# Designing a nanobody against a bacterial class IV adenylate cyclase

Target sequence: MSQNIEIKAYYPDLNAGQQKAKSLQSRLLGKDHQVDTYFNVPEGRLKLRESSLSGSMLIPYLRGDQTAAKDSNYILLPVSDVKTTKKLLEKMLGTRLVVEKERTIFLWQNVRIHLDRVKQLGNFLEFEAVVDEQHPAQVCREQVAFLLKHFEISETNLIAESYADLLEKQSGQTQ

Starting nanobody: EVQLVESGGGVVQPGGSLRLSCVASRIIFRLVVLAWYRQTPGNQRDWLATIFNDGDTKYADSVKGRFTVSRDNAKNTVYLQMNSLRPEDTALYYCRDLITLYWGQGTLVTVSS

Modelled complex:
Amino acid sequence: MSQNIEIKAYYPDLNAGQQKAKSLQSRLLGKDHQVDTYFNVPEGRLKLRESSLSGSMLIPYLRGDQTAAKDSNYILLPVSDVKTTKKLLEKMLGTRLVVEKERTIFLWQNVRIHLDRVKQLGNFLEFEAVVDEQHPAQVCREQVAFLLKHFEISETNLIAESYADLLEKQSGQTQ
Amino acid sequence: EVQLVESGGGVVQPGGSLRLSCVASRIIFRLVVLAWYRQTPGNQRDWLATIFNDGDTKYADSVKGRFTVSRDNAKNTVYLQMNSLRPEDTALYYCRDLITLYWGQGTLVTVSS
């Protein structure tokens, strides 16, 4: 299993975020349109990700006792016939919710920097520092601490929840 | 996961001072980026101050000039020195690691005559 150190925050000004990423001389990896369809399952989570950059993946993962969302045990299962798979899973399980976003991806060293425009939720920034032999967890924490300062992230904007969690909160509030 | 324990809360009169402590364990302390928050009943937790692993600090306008955050790496502790306390500073005070977003349990500060 890979280990990541992750931070997510509301980040209203994505243009400023792009300029901050560029000033680090980070490499633009691309823009990705992602549609994550979550299905009703008795345990864990099951989502189908449709990605304009990387294709379609079924992503089942089992629930730990985690409030720290960065520790995920998941498997990526490529899906060649996404339209049929999505239709069948919707009929069999039902759709719990859909998260749709435009993601701009930068790479700084081993850290992925995501600038997200999330439908119905707004603009976000995310760091994913991948732990590896050259970047042990201590280095990744130092990298993320530096990025918090560099991107001028307000502490009030830091988020522990996933986009799916935020959308569910929004639906619960409107009832 | 990181473990955070706050202490030093208590009852103090207006104009008084109090120093809160947050002891961090299960982590290399010099890597900790830590913030202080407070909460009154029925309200969200309000951010007060941050101390970064390199020692840089930030403060909310509501406490700037009255509160000082500091760290003692030998004791694995971050402090919040609160001066010129007012009744509206009465709250449950929490420390939080900004990388994992884990909270401590809180320590109560009551400012009353």

The site on the cyclase comprises a helical stretch from Gln138 to Lys149, the mostly looped segment from Ile153 to Ala160, and a strand around Ile7. Numbering is sequential along each chain, with no antibody scheme applied. Every structure and outcome here is a prediction, untested by experiment.

Each trial swaps nanobody residues in the incumbent, meaning the best design so far, and is compared with it.

## The CDR1 edge and CDR3

Ile28Ser is predicted to strengthen binding and becomes the incumbent. In CDR1, Ile28 rests against the target's Gln138, whereas serine makes no lasting contact. Meanwhile, the nanobody's Asp56 gains packing on target Lys149. A greasy side chain beside a polar glutamine may simply contribute little.

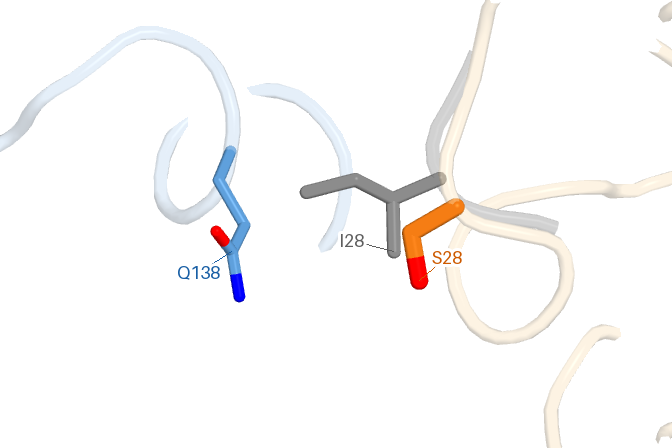
Ile28Ser near Gln138, with the old side chain in gray, the new one in orange and the target in blue. Only one of the repeated predictions is pictured each time, with dashes for its possible hydrogen bonds; some don't hold up in repeat predictions, and the text doesn't count them.

Ile99Asn sharply weakens predicted binding. This CDR3 isoleucine lies against the target's Arg141, Val144 and Ala145, and the variant cannot be placed reliably. An amide is probably a poor partner for that largely nonpolar helix face.

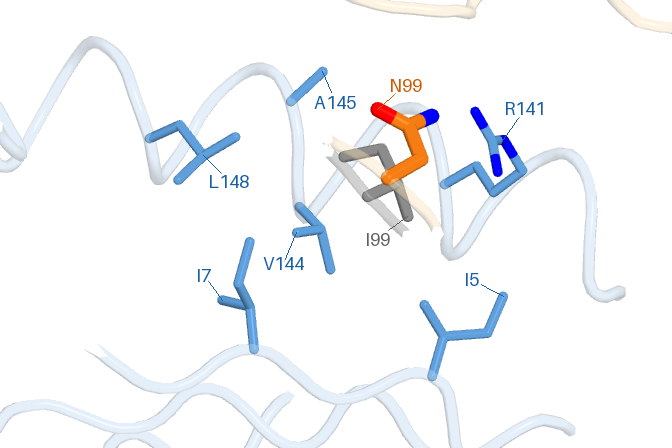
Ile99Asn overlaid on the incumbent's pose, with target Arg141, Val144, Ala145 and Leu148.

With Leu101Met, binding is predicted to weaken greatly. Leu101, also in CDR3, covers the target's Leu158, Ile159 and Ala160, while methionine yields no dependable complex. Both are hydrophobic, so leucine's compact, branched shape may matter.

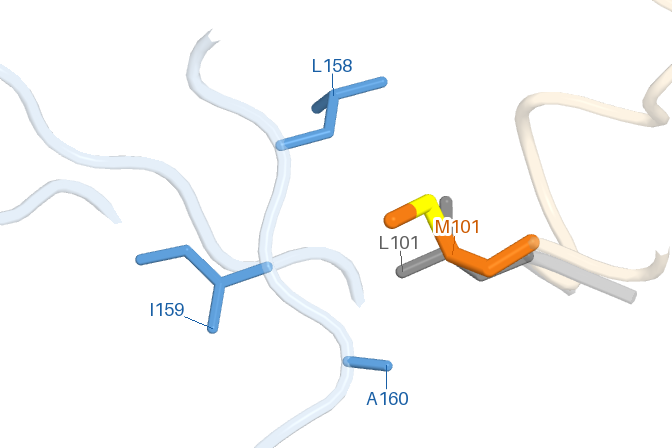
Leu101Met beside target Leu158, Ile159 and Ala160.

Leu98Arg is predicted to weaken binding severely. Leu98 in CDR3 sits against the target's Glu155 and Leu158. Arginine could in principle pair with the glutamate, but the docking becomes uncertain, suggesting that the nonpolar fit matters more.

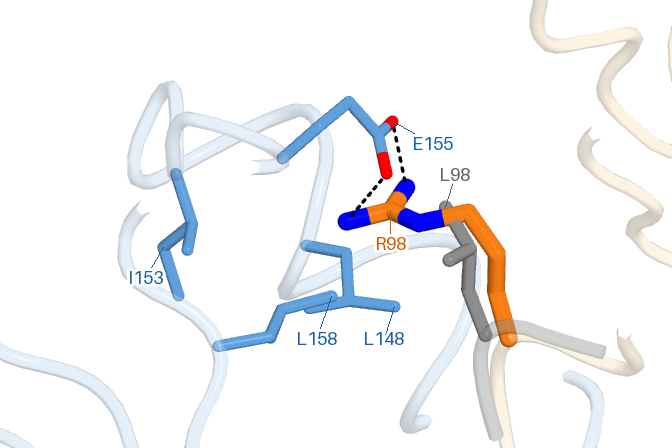
Leu98Arg among target Leu148, Ile153, Glu155 and Leu158.

Leu101Phe also leaves predicted binding much weaker. No convincing pose replaces leucine's packing on the target's Leu158 to Ala160 stretch. A rigid ring fails here as flexible methionine does, again pointing to shape.

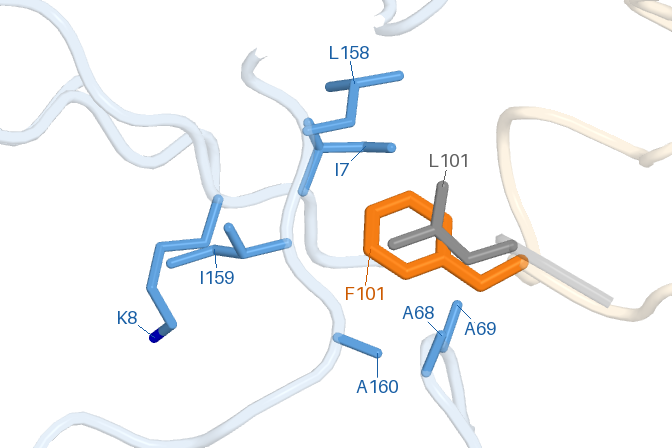
Leu101Phe with target Ile7, Leu158, Ile159 and Ala160.

Arg30Gln is predicted to weaken binding substantially. In the incumbent, this CDR1 arginine only grazes the target's Gln138 and Glu142, yet the variant has no reliable placement. Such light contacts do not explain the loss, although attraction to Glu142, its salt-bridge partner in the starting design, could contribute.

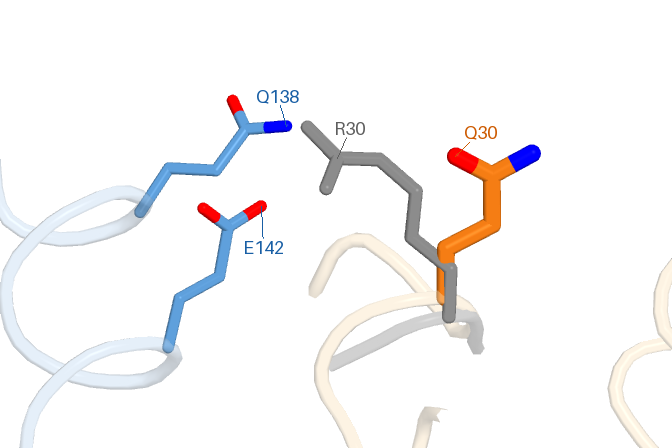
Arg30Gln near target Gln138 and Glu142.

## CDR2 and the rim beside CDR3

Phe52Trp + Asp54Trp is predicted to strengthen binding, and both swaps carry forward. Originally, Phe52 leans on target Lys149 and Asp54 forms a salt bridge with it. Now Trp52 packs against Ala145 and Lys149 and hydrogen-bonds to the Ala145 backbone, while Trp54 spreads over Ala145, Phe146 and Lys149.

Elsewhere, the nanobody's Leu101 reaches target Ile7, and its Asp56 stops packing on Lys149. Broader coverage of the helix plausibly outweighs the lost charge pair, but this trial cannot divide the credit between the tryptophans.

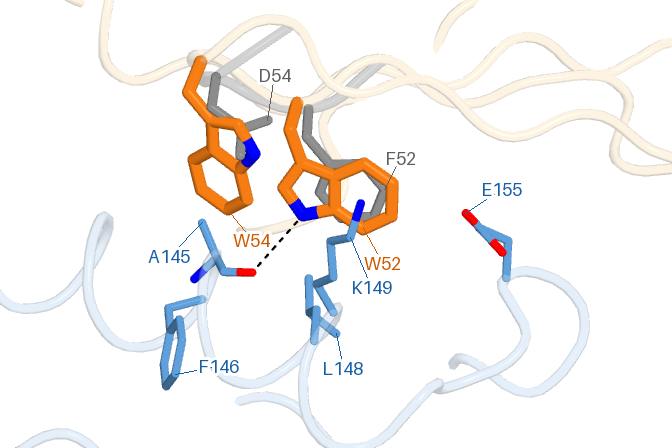
Phe52Trp + Asp54Trp by target Ala145, Phe146 and Lys149.

Lys58Asn markedly weakens predicted binding. Lys58 lies along the target's Glu155 and forms a salt bridge with it, whereas the shorter, neutral asparagine hardly reaches it. The nanobody's Trp52 gains contact with Leu148, but its Leu31 loses packing on Arg141, Val33 leaves Ala145, and Tyr37 loses a hydrogen bond to the Glu155 backbone. The salt bridge may therefore help position the whole binder.

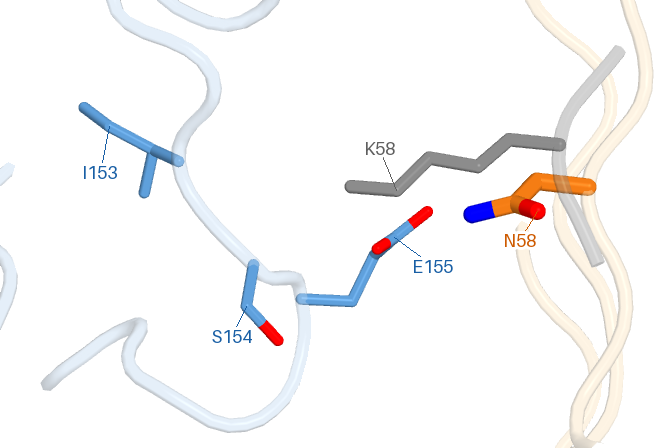
Lys58Asn beside target Ile153, Ser154 and Glu155.

Thr100Ser is predicted to strengthen binding and joins the incumbent. Both residues merely brush target Arg141 from CDR3, so the contacts offer no explanation for the benefit of removing a methyl group.

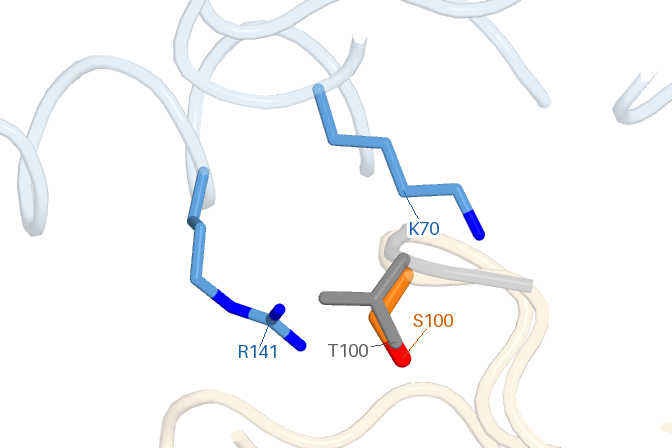
Thr100Ser with target Lys70 and Arg141.

Reverting one tryptophan with Trp54Asp weakens predicted binding considerably. The salt bridge to target Lys149 returns, but the ring's packing on Ala145, Phe146 and Lys149 disappears, as does the hydrogen bond from neighbouring Trp52 to the target backbone. This isolates Trp54 as valuable alongside Trp52, probably for both covering the helix and steadying its neighbour.

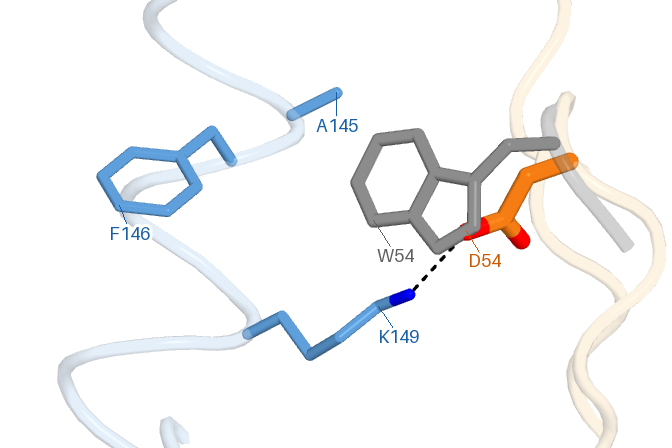
Trp54Asp against target Ala145, Phe146 and Lys149.

For Trp54Ile + Leu101Phe, the prediction is far weaker binding. The pair removes the ring over target Ala145, Phe146 and Lys149 and the leucine against Ile7, Leu158 and Ala160, leaving no trustworthy pose. Since Leu101Phe already fails alone, this says little about isoleucine at 54.

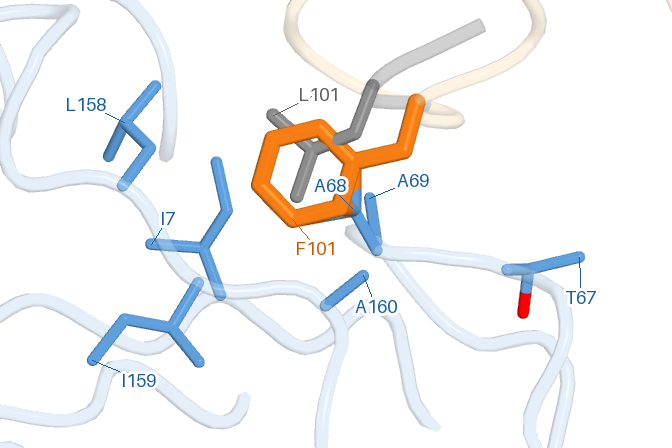
The Leu101Phe swap of this pair, near target Ile7, Leu158 and Ala160.

Asp56Asn + Ser100Arg is predicted to weaken binding heavily. Asp56 supplies a salt bridge to target Lys149, and Ser100 skims Arg141. The variant, which has no settled placement, neutralizes the former and puts a bulky positive charge near the target's arginine. Either change could be responsible.

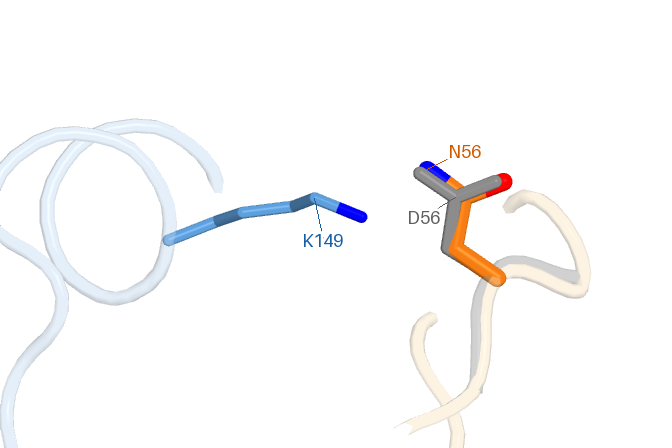
Asp56Asn overlaid on the incumbent's pose, with target Lys149.

## Around Glu155 and along the helix

Thr50Asn leaves predicted binding far weaker. Like the CDR2 threonine, asparagine hydrogen-bonds to target Glu155, and it adds packing there too. However, the nanobody's Leu98 loses its own contact with that glutamate. The larger amide may disturb a close arrangement, so preserving a hydrogen bond is no guarantee.

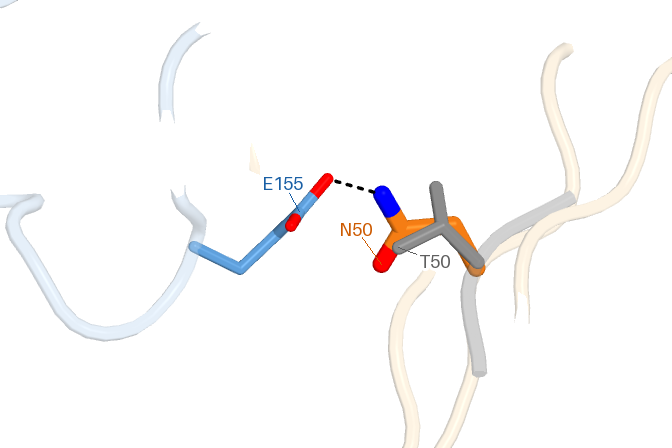
Thr50Asn beside target Glu155.

Val32Ala + Leu98Asp is predicted to weaken binding drastically. Val32 in CDR1 has only a glancing contact with target Arg141, while Leu98 meets Glu155 and Leu158. The variant does not dock convincingly. An acid placed between a glutamate and a leucine is the likelier culprit, though neither swap is tested alone.

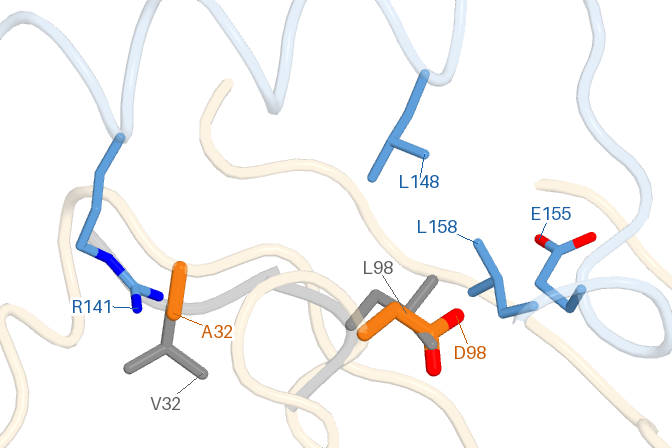
Val32Ala + Leu98Asp overlaid on the incumbent's pose, with target Arg141, Glu155 and Leu158.

Predicted binding weakens steeply with Leu31Tyr + Arg96Met + Ile99Leu. In the incumbent, Leu31 contacts the target's Gln138, Arg141 and Glu142, with a backbone hydrogen bond to Arg141. Arg96 just reaches Leu158, and Ile99 covers Arg141, Val144 and Ala145. No credible pose remains. Reshaping two helix contacts at once may spoil the fit, but no single swap can be blamed.

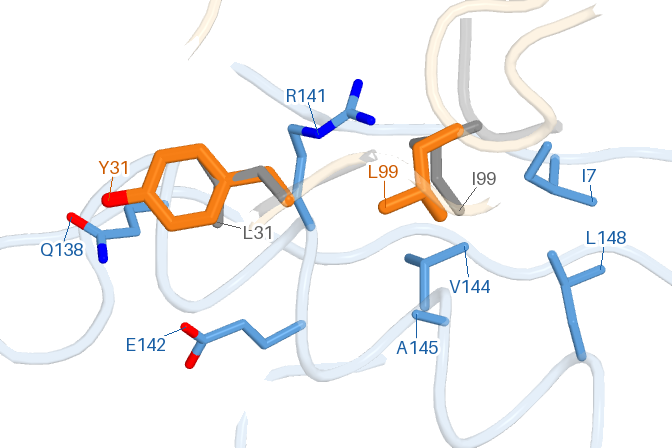
Leu31Tyr and Ile99Leu overlaid on the incumbent's pose, with target Gln138, Arg141, Glu142, Val144 and Ala145.

Leu98Val is predicted to weaken binding, though less than the charged replacements. Leucine's packing on target Glu155 and Leu158 gives way to faint contacts with Ile7, Leu148 and Leu158. The nanobody's Thr50 gains packing on Glu155 and its Lys58 hydrogen-bonds to the Ile153 backbone, but its Leu101 loses Ile7. Valine seems to have suitable chemistry with too little reach.

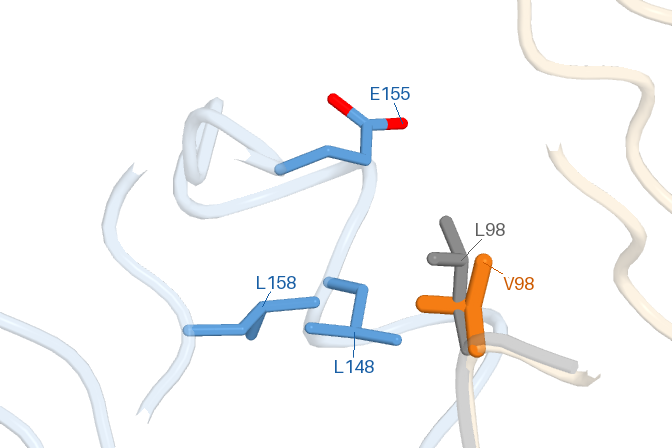
Leu98Val among target Leu148, Glu155 and Leu158.

Ile27Ala + Phe29Asp + Tyr102Asn is predicted to strengthen binding and becomes the incumbent. Ile27 only grazes target Arg141, and alanine loses even that. Positions 29 in CDR1 and 102 in CDR3 have no persistent target contact before or after.

The contacts shift nearby instead: the nanobody's Val32 now packs against Arg141, Glu142 and Ala145, while its Leu31 gives up Gln138 and Arg141, including the hydrogen bond. CDR1 may be settling differently on the helix, though the three swaps' contributions cannot be separated.

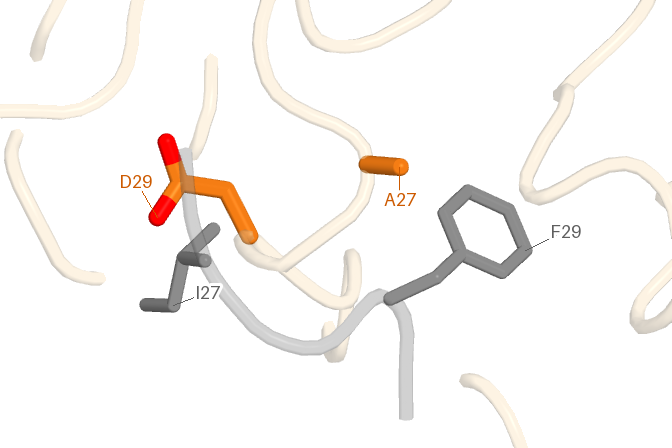
Ile27Ala and Phe29Asp, with the old binder overlaid on the new pose and no target residue close enough to draw.

## The interface as a whole

The best design carries Ile27Ala + Ile28Ser + Phe29Asp + Phe52Trp + Asp54Trp + Thr100Ser + Tyr102Asn. Its interface is modelled with confidence, and it is predicted to bind far more strongly than the starting nanobody.

Final sequence: EVQLVESGGGVVQPGGSLRLSCVASRASDRLVVLAWYRQTPGNQRDWLATIWNWGDTKYADSVKGRFTVSRDNAKNTVYLQMNSLRPEDTALYYCRDLISLNWGQGTLVTVSS

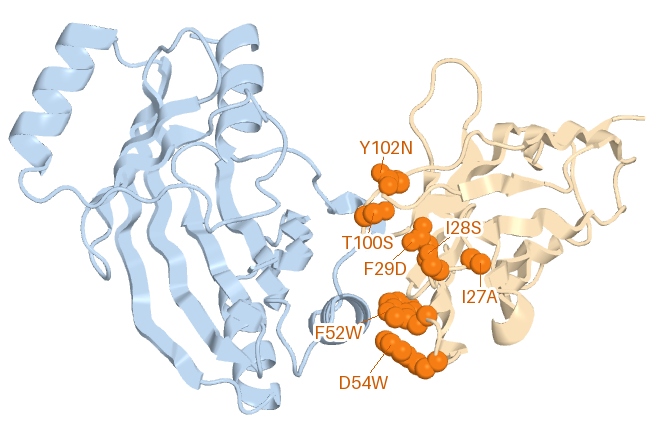
The final complex, with the target in pale blue, the nanobody in pale orange and the changed side chains as orange spheres.

On the target's helix, the predictions favor broad, mostly nonpolar coverage: Val32, Val33 and Ile99 around target Arg141 to Ala145, and Trp52 and Trp54 around Ala145 to Lys149. Near target Ile7, Leu158 and Ala160, they favor leucine at both 98 and 101, where every replacement tried fares worse.

The preferred polar partners for target Glu155 are the nanobody's Lys58 and Thr50, with framework Trp47 packed alongside. Arg30 is worth keeping, and Asp56 probably is too, for its salt bridge to target Lys149. At the nanobody's margins, smaller or polar residues suit positions 27 to 29, 100 and 102, although 27, 29 and 102 are tested only together.

The predictions argue against charge or a shorter side chain at 98, asparagine at 50, 58 or 99, methionine or phenylalanine at 101, and trading the ring at 54 for a salt bridge.